Antibody Fv design against a Zetaproteobacteria HEAT repeat protein

The starting design was an antibody Fv that sat across helices and loops of a HEAT repeat protein from Zetaproteobacteria. The structures were model-generated, and the binding effects were predicted from them rather than measured.

Target sequence: MVEEFANDEERTLFLLETLLNKNESLQLRDSAATYLGHHDSDKALKSLIECACNDHEDARLLTACGDAIAEIWDRNKNFDIDVVLAQVAIPAQLEIRGWINSK

Starting design: VH: EVQLVESGGGLVQPGGSLRLSCAASGFTFPFYSIHWVRQAPGKGLEWVAVISPGFDLTAYADSVKGRFTISADTSKNTAYLQMNSLRAEDTAVYYCARSGPSPSQREVYWGQGTLVTVSS VL: DIQMTQSPSSLSASVGDRVTITCRASQDIYDSLAWYQQKPGKAPKLLIYSADDLESGVPSRFSGSGSGTDFTLTISSLQPEDFATYYCQQTYDASWTFGQGTKVEIK

Modelled complex:
Amino acid sequence: MVEEFANDEERTLFLLETLLNKNESLQLRDSAATYLGHHDSDKALKSLIECACNDHEDARLLTACGDAIAEIWDRNKNFDIDVVLAQVAIPAQLEIRGWINSK
Amino acid sequence: EVQLVESGGGLVQPGGSLRLSCAASGFTFPFYSIHWVRQAPGKGLEWVAVISPGFDLTAYADSVKGRFTISADTSKNTAYLQMNSLRAEDTAVYYCARSGPSPSQREVYWGQGTLVTVSS
Amino acid sequence: DIQMTQSPSSLSASVGDRVTITCRASQDIYDSLAWYQQKPGKAPKLLIYSADDLESGVPSRFSGSGSGTDFTLTISSLQPEDFATYYCQQTYDASWTFGQGTKVEIK
Repeated sequence: MVEEFANDEERTLFLLETLLNKNESLQLRDSAATYLGHHDSDKALKSLIECACNDHEDARLLTACGDAIAEIWDRNKNFDIDVVLAQVAIPAQLEIRGWINSK
Repeated sequence: EVQLVESGGGLVQPGGSLRLSCAASGFTFPFYSIHWVRQAPGKGLEWVAVISPGFDLTAYADSVKGRFTISADTSKNTAYLQMNSLRAEDTAVYYCARSGPSPSQREVYWGQGTLVTVSS
Repeated sequence: DIQMTQSPSSLSASVGDRVTITCRASQDIYDSLAWYQQKPGKAPKLLIYSADDLESGVPSRFSGSGSGTDFTLTISSLQPEDFATYYCQQTYDASWTFGQGTKVEIK
């Protein structure tokens, strides 16, 4: 991925569009999820949750979304992780619970 | 100080509808989840529903799914429980409770409750 | 659903007695268990969270123990104001479930 962005907001918007675009390669979507997990953006978090709730997504992408969600939650503690756990697909749920249990 | 105040309870006929409110104050409302928990007369506690207002995420107990809708208005720091197709077994004191953001139970706060009576 | 089985259903004890109430989860909930006290006409009052952490303002005669599936609430020296019904609650899953309750009566 060529990273020529004017600011972090522009990069975040590109990455969330990549994450939610089912026509993108799995490799690019996985990388987008990982990057979005490193930033404290409400739009990024909502996109990660949307992706993680879709049972039809590849299990590896769901795991990456779960990891990113857990990372954001752990840094900020500004939403109830248990309600997210109730909504997300199994691979994402297992990843988030693994994060919580390892702490 | 954290406060949760339920309102909207009353007497209603079977098949009727009622809307409960949970007015919240003393915390950043979107950061937490609001639950509804009910207690029938002389019975134990039964979880009903939850909402995470910041993301509009919801879940329901099987006993109310399809009949009850939880919602929130973050501009008013208020959660709602819309109860439709009410039955006699829905008669209970309804409490709202705040949880999160951590899995720990620290800082779970309860309102005072509002009574719903479903009777002919 | 995670079932919470609480025991006993009721008990009678004298002021000064040690009282023990148990709660069993149908699956591993780690330490995600809370204990509540409820008096007639009042909302539940949180006593213990995370299995063994005492809520602020709760007397030290109350204590919790256990992890995994088996949990215990202990009142070391029962006082007249401890007449109430006690509930355990799992908080591992956002779809909360509660034990059936234990009514503690002063003999």

Binder residues are marked HC (heavy chain) or LC (light chain) and numbered sequentially along each chain; unmarked residues are the target's. CDR-H2 lay against L45, K46, F79, V83, V84 and Q87, while CDR-H3 covered W73, K77, I81 and I100. HC S33 and HC S99 hydrogen-bonded to D80, and the light chain reached D82, V83, R97 and N101.

Trial 1. LC Y30F removed the hydroxyl from a CDR-L1 tyrosine that rested against N101. Predicted affinity was about the same as for the starting design, which remained the running best. The phenylalanine only grazed N101, suggesting that this contact contributed little.

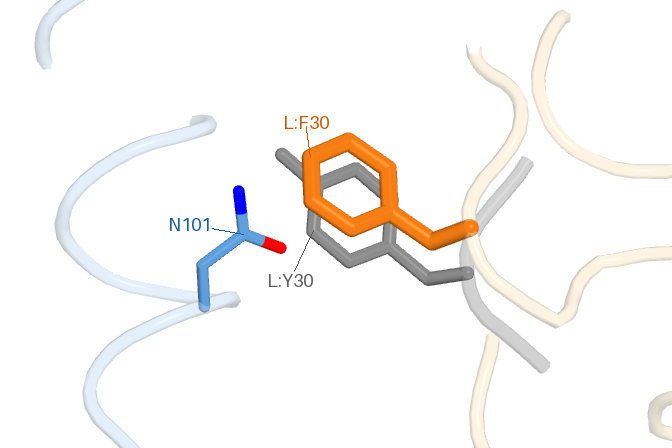
LC Y30F beside target N101, with the old side chain gray, the new one orange and target residues blue. In every panel, a dashed line is a polar contact in that particular model; only those that persist from model to model count as bonds in the text.

Trial 2. HC S52Y and HC F55V changed a CDR-H2 serine touching V83 and a phenylalanine touching L45, K46 and F79. The prediction was for much weaker binding than the running best. The variant had no reliable placement. Tyrosine may have crowded V83, or valine may have fallen short of the hydrophobic patch.

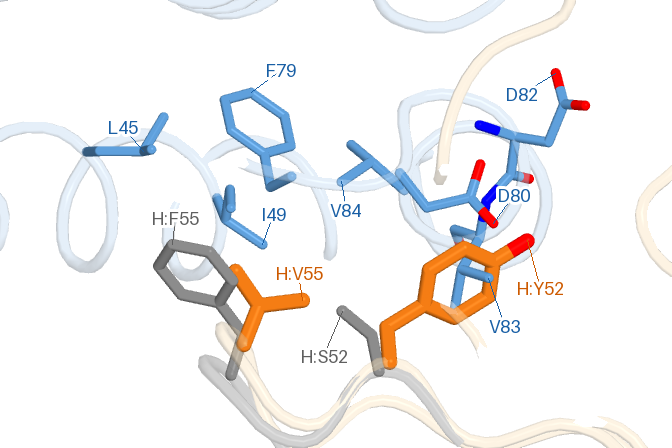
HC S52Y and HC F55V laid onto the earlier pose, near target L45, F79 and V83.

Trial 3. HC G54D replaced a glycine that brushed K46, and HC L57I a leucine lying against V83, V84 and Q87. The variant was expected to bind less tightly than the running best. Its pose was uncertain. Losing glycine's flexibility or branching closer to the backbone could each have disturbed CDR-H2.

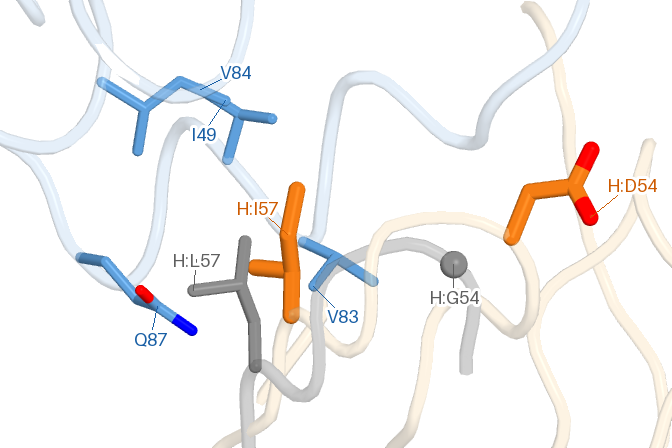
HC G54D and HC L57I, with target I49, V83, V84 and Q87.

Trial 4. HC L57Q put an amide in place of the leucine on V83, V84 and Q87. Predicted binding worsened sharply. No dependable pose emerged, but a polar group was probably a poor partner for the valines.

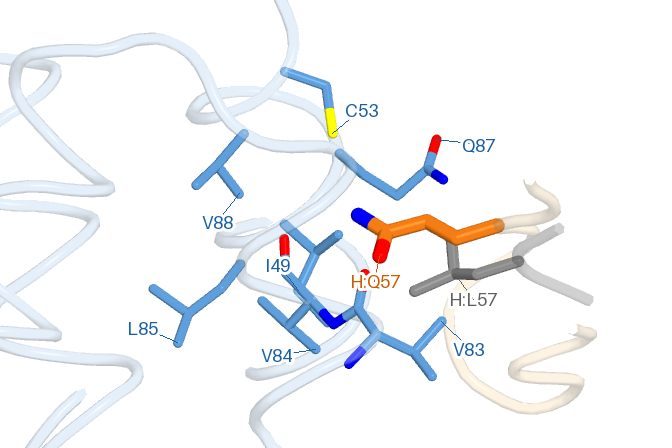
HC L57Q laid onto the earlier pose, near target I49, V83, V84 and Q87.

Trial 5. HC S33K and HC S52R replaced the serines that hydrogen-bonded to D80 and touched V83, respectively. Grafting them onto the running best greatly loosened its predicted grip. The binder could not be placed with confidence. Despite the acidic D80 and D82 nearby, such long side chains may have lacked room.

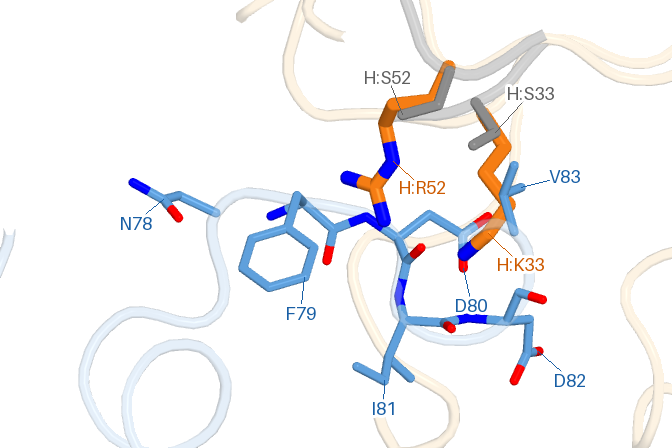
HC S33K and HC S52R laid onto the earlier pose, near target D80, D82 and V83.

Trial 6. HC F31G, HC S52L and LC Y30H changed residues touching N78, V83 and N101, respectively. Predicted affinity increased, and this became the running best. HC G31 made a backbone-to-backbone hydrogen bond with D80, HC L52 lay on V83, and LC H30 only skimmed N101. The HC G54 backbone also bonded to K46, and HC P101 reached N78. Removing the CDR-H1 ring may have let the backbone approach, and leucine plausibly suited the valine, but no substitution was isolated.

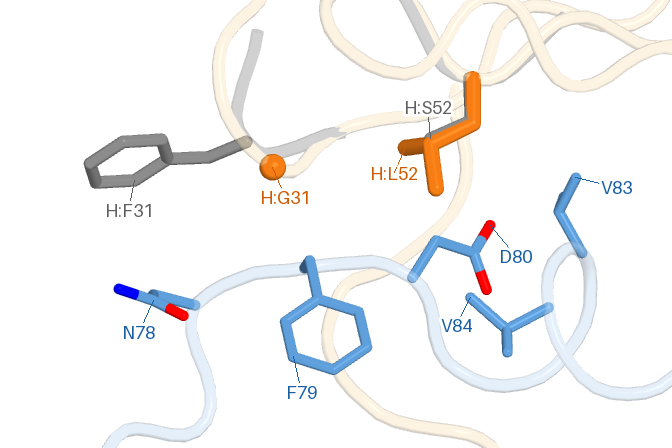
HC F31G and HC S52L, with target N78, F79, D80, V83 and V84.

Trial 7. HC G31A and HC G54A added methyl groups where the backbone bonded to D80 and K46, and HC L52R replaced the leucine on V83. Modelled binding was far weaker than for the running best. No pose was convincing. Charge against the valine was one possible cause, and stiffening at either glycine another.

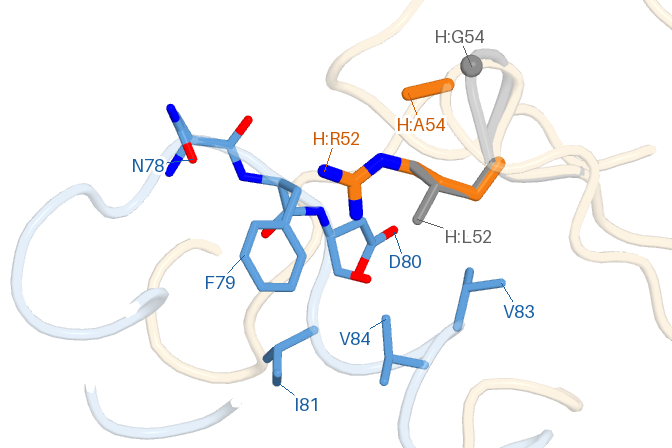
HC L52R and HC G54A laid onto the earlier pose, near target F79, D80 and V83.

Trial 8. HC S104R lengthened a CDR-H3 residue with no stable target contact. The variant was expected to bind about as well as the running best and was not kept. The arginine found no steady partner either, which likely explained the lack of effect.

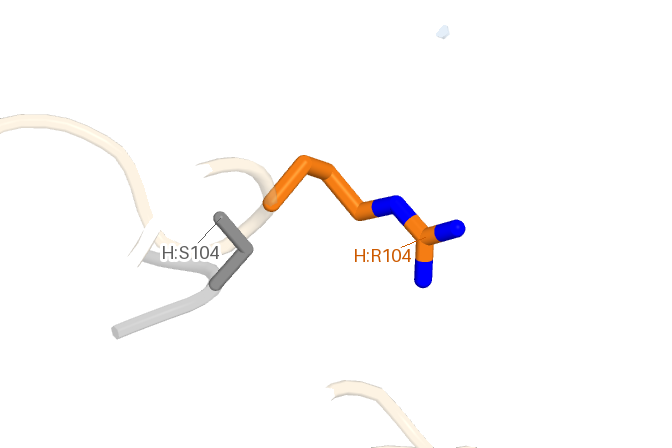
HC S104R, with no target residue close enough to be drawn.

Trial 9. HC G31L, HC P103L and LC A94Y enlarged the glycine bonded to D80, a proline on W73 and I81, and an alanine on D82 and V83. The predicted verdict was much worse binding. The pose was unresolved. Any of the three might have crowded the interface, and losing proline might have loosened CDR-H3.

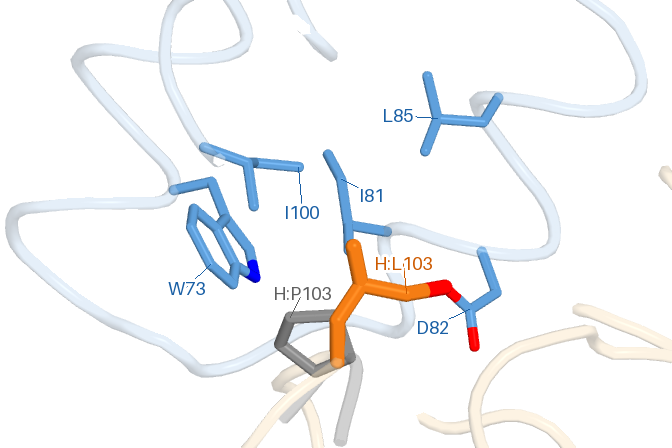
HC P103L, with target W73, I81, D82, L85 and I100.

Trial 10. HC S33F replaced the serine bonded to D80, and HC P101A a proline lying along K77, N78 and F79. Together they weakened the computed grip severely. The variant had no trustworthy pose. Phenylalanine could not supply the hydroxyl's hydrogen bond, and alanine may have relaxed the loop.

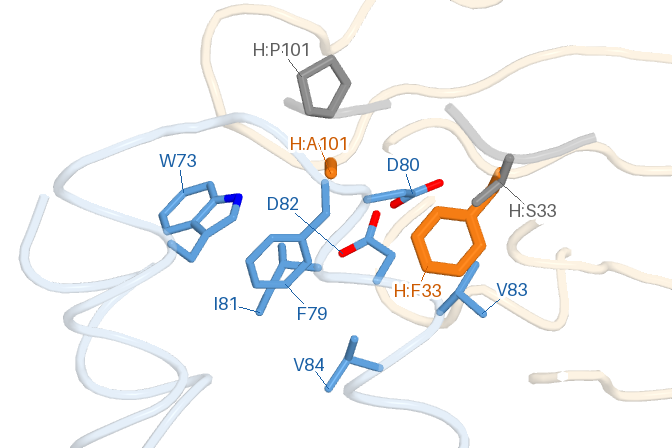
HC S33F and HC P101A laid onto the earlier pose, near target W73, F79 and D80.

Trial 11. HC L57F replaced the leucine now touching I49, V84 and Q87, and LC H30S the histidine skimming N101. Predicted affinity decreased relative to the running best. The phenylalanine kept those neighbors and added V83, while the serine lost touch with the target. The contacts did not clearly explain the decline, though the ring may have fitted less well than leucine.

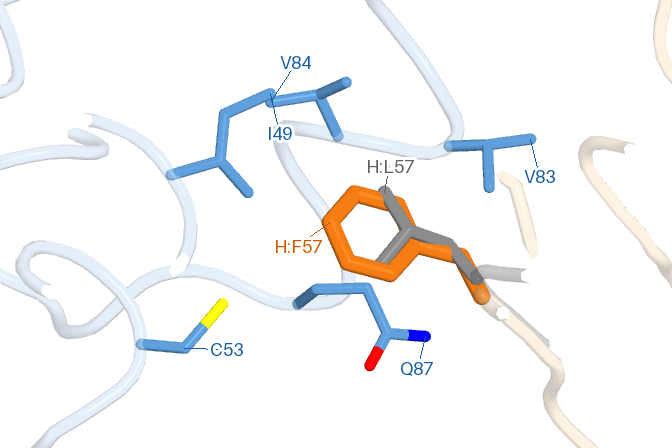
HC L57F, with target I49, C53, V83, V84 and Q87.

Trial 12. HC S102D changed a CDR-H3 serine that had no lasting target contact. This substitution alone was predicted to tighten binding, giving a new running best. The aspartate settled against W73 and K77. Added contact and charge complementarity with the lysine probably helped, although no salt bridge was seen.

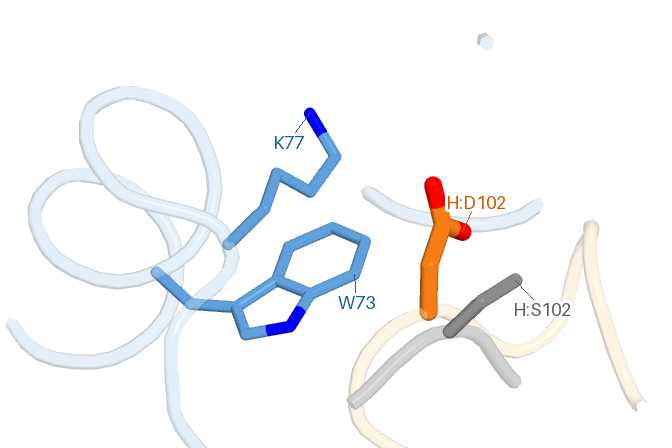
HC S102D, with target W73 and K77.

Trial 13. HC F55L replaced the ring on L45, K46, I49 and F79, and HC S104R again replaced the unengaged serine. The variant was expected to bind more tightly and became the running best. The leucine kept all but I49, while the arginine now reached I100 and K103, despite the like charge of K77 nearby. The HC G54 bond to K46 and the HC P101 contact with N78 were lost. The arginine had been neutral before HC D102 arrived, so the gain could have come from the leucine, the arginine's new setting, or both.

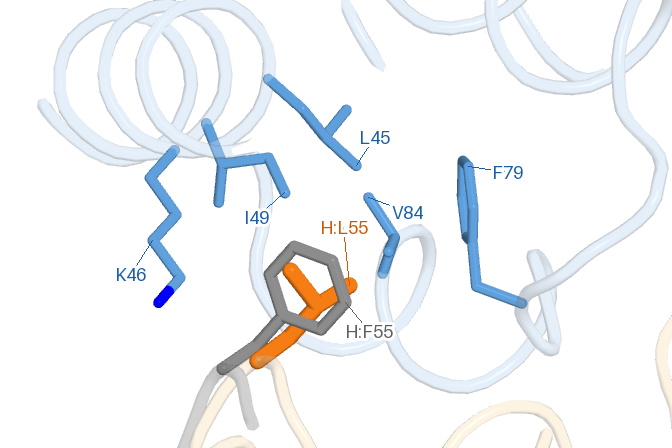
HC F55L, with target L45, K46, I49, F79 and V84.

Trial 14. HC S33R, HC L55M and LC Y92R changed the serine bonded to D80, the leucine on L45, K46 and F79, and a tyrosine that lay against R97 and bonded to it through the backbone. Predicted binding worsened greatly. No placement was reliable. Arginine may have been too large beside D80 or been repelled by R97; the methionine's effect was unclear.

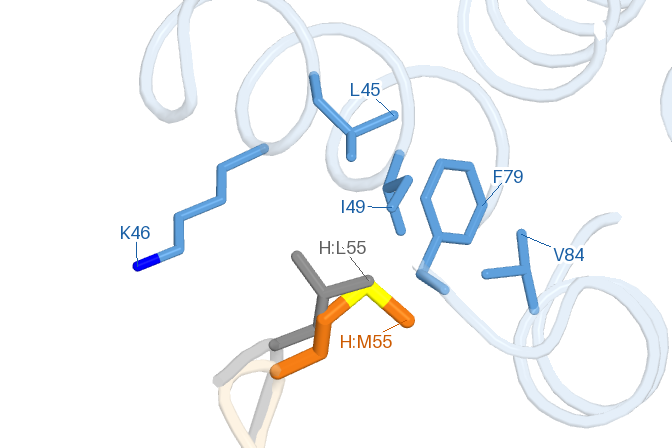
HC L55M laid onto the earlier pose, near target L45, K46, I49 and F79.

Trial 15. HC G31K added a long, charged side chain where the backbone bonded to D80. This made the modelled grip far looser. The bond survived and the lysine touched N78, so the contacts did not explain the loss. Glycine's small size or backbone freedom may have mattered.

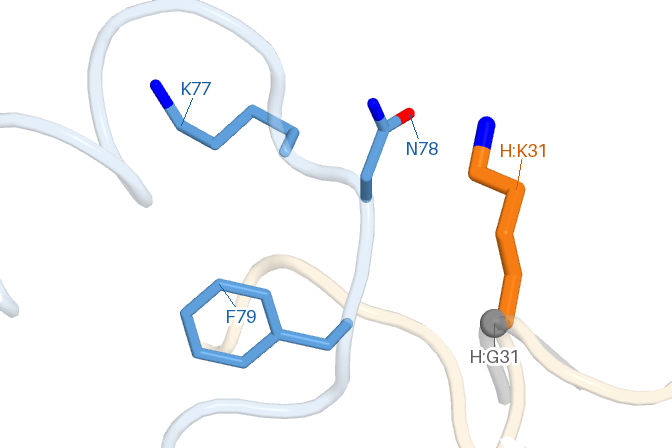
HC G31K, with target K77, N78 and F79.

Trial 16. HC S99K replaced a serine hydrogen-bonded to D80, while LC T91H and LC D93E changed CDR-L3 residues that grazed D82 and R97, respectively. Predicted affinity increased, and all three were kept. The lysine formed salt bridges with D80 and D82, while both light-chain contacts stayed marginal. The charge pairing was the likeliest cause, though it was not tested separately.

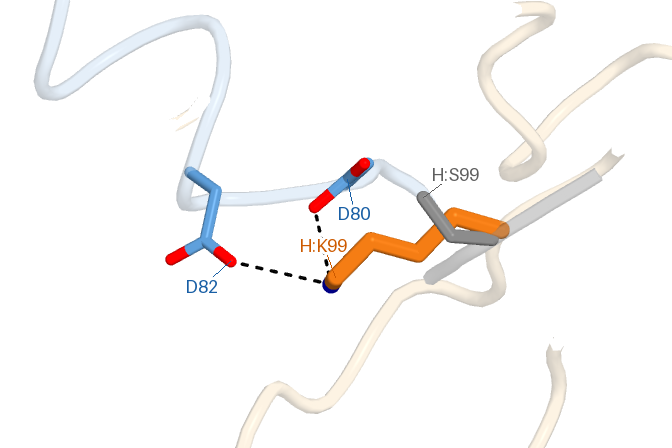
HC S99K, with target D80 and D82.

The trial 16 variant was the best overall, with a confidently modelled interface and far stronger predicted binding than the start. It carried HC F31G, S52L, F55L, S99K, S102D and S104R, plus LC Y30H, T91H and D93E.

Final design: VH: EVQLVESGGGLVQPGGSLRLSCAASGFTFPGYSIHWVRQAPGKGLEWVAVILPGLDLTAYADSVKGRFTISADTSKNTAYLQMNSLRAEDTAVYYCARKGPDPRQREVYWGQGTLVTVSS VL: DIQMTQSPSSLSASVGDRVTITCRASQDIHDSLAWYQQKPGKAPKLLIYSADDLESGVPSRFSGSGSGTDFTLTISSLQPEDFATYYCQQHYEASWTFGQGTKVEIK

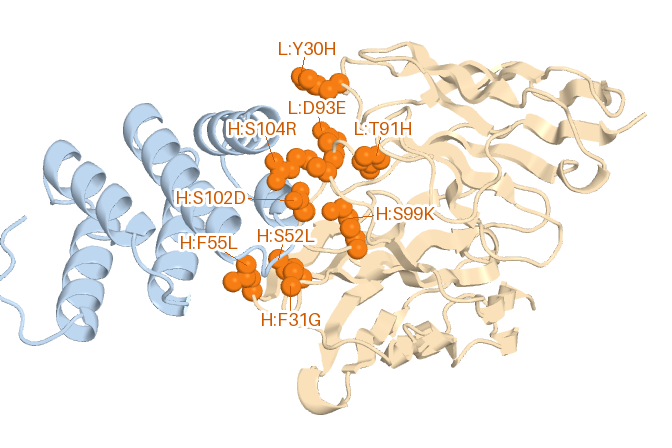
The final complex, with the target pale blue, the binder pale orange and side chains that differ from the start as orange spheres.

The predictions favored a binder centered on the target's acidic D80 and D82, with lysine at HC 99 pairing with both, serine at HC 33 bonding to D80, and glycine at HC 31 meeting the target backbone. The hydrophobic surface of L45, F79, V83 and V84 was best served by leucines at HC 52, 55 and 57. Around W73, K77, I81 and I100, the favored CDR-H3 had aspartate at HC 102 between prolines at HC 101 and 103, with arginine accepted at HC 104. LC Y92 and LC A94 kept their contacts with R97 and D82.

On the predicted evidence, the clearest things to avoid were lysine at HC 31 and polar glutamine at HC 57, each costly alone. Large side chains at HC 33, tyrosine or arginine at HC 52, and replacement of either proline also accompanied large predicted losses, though only in combination with other substitutions.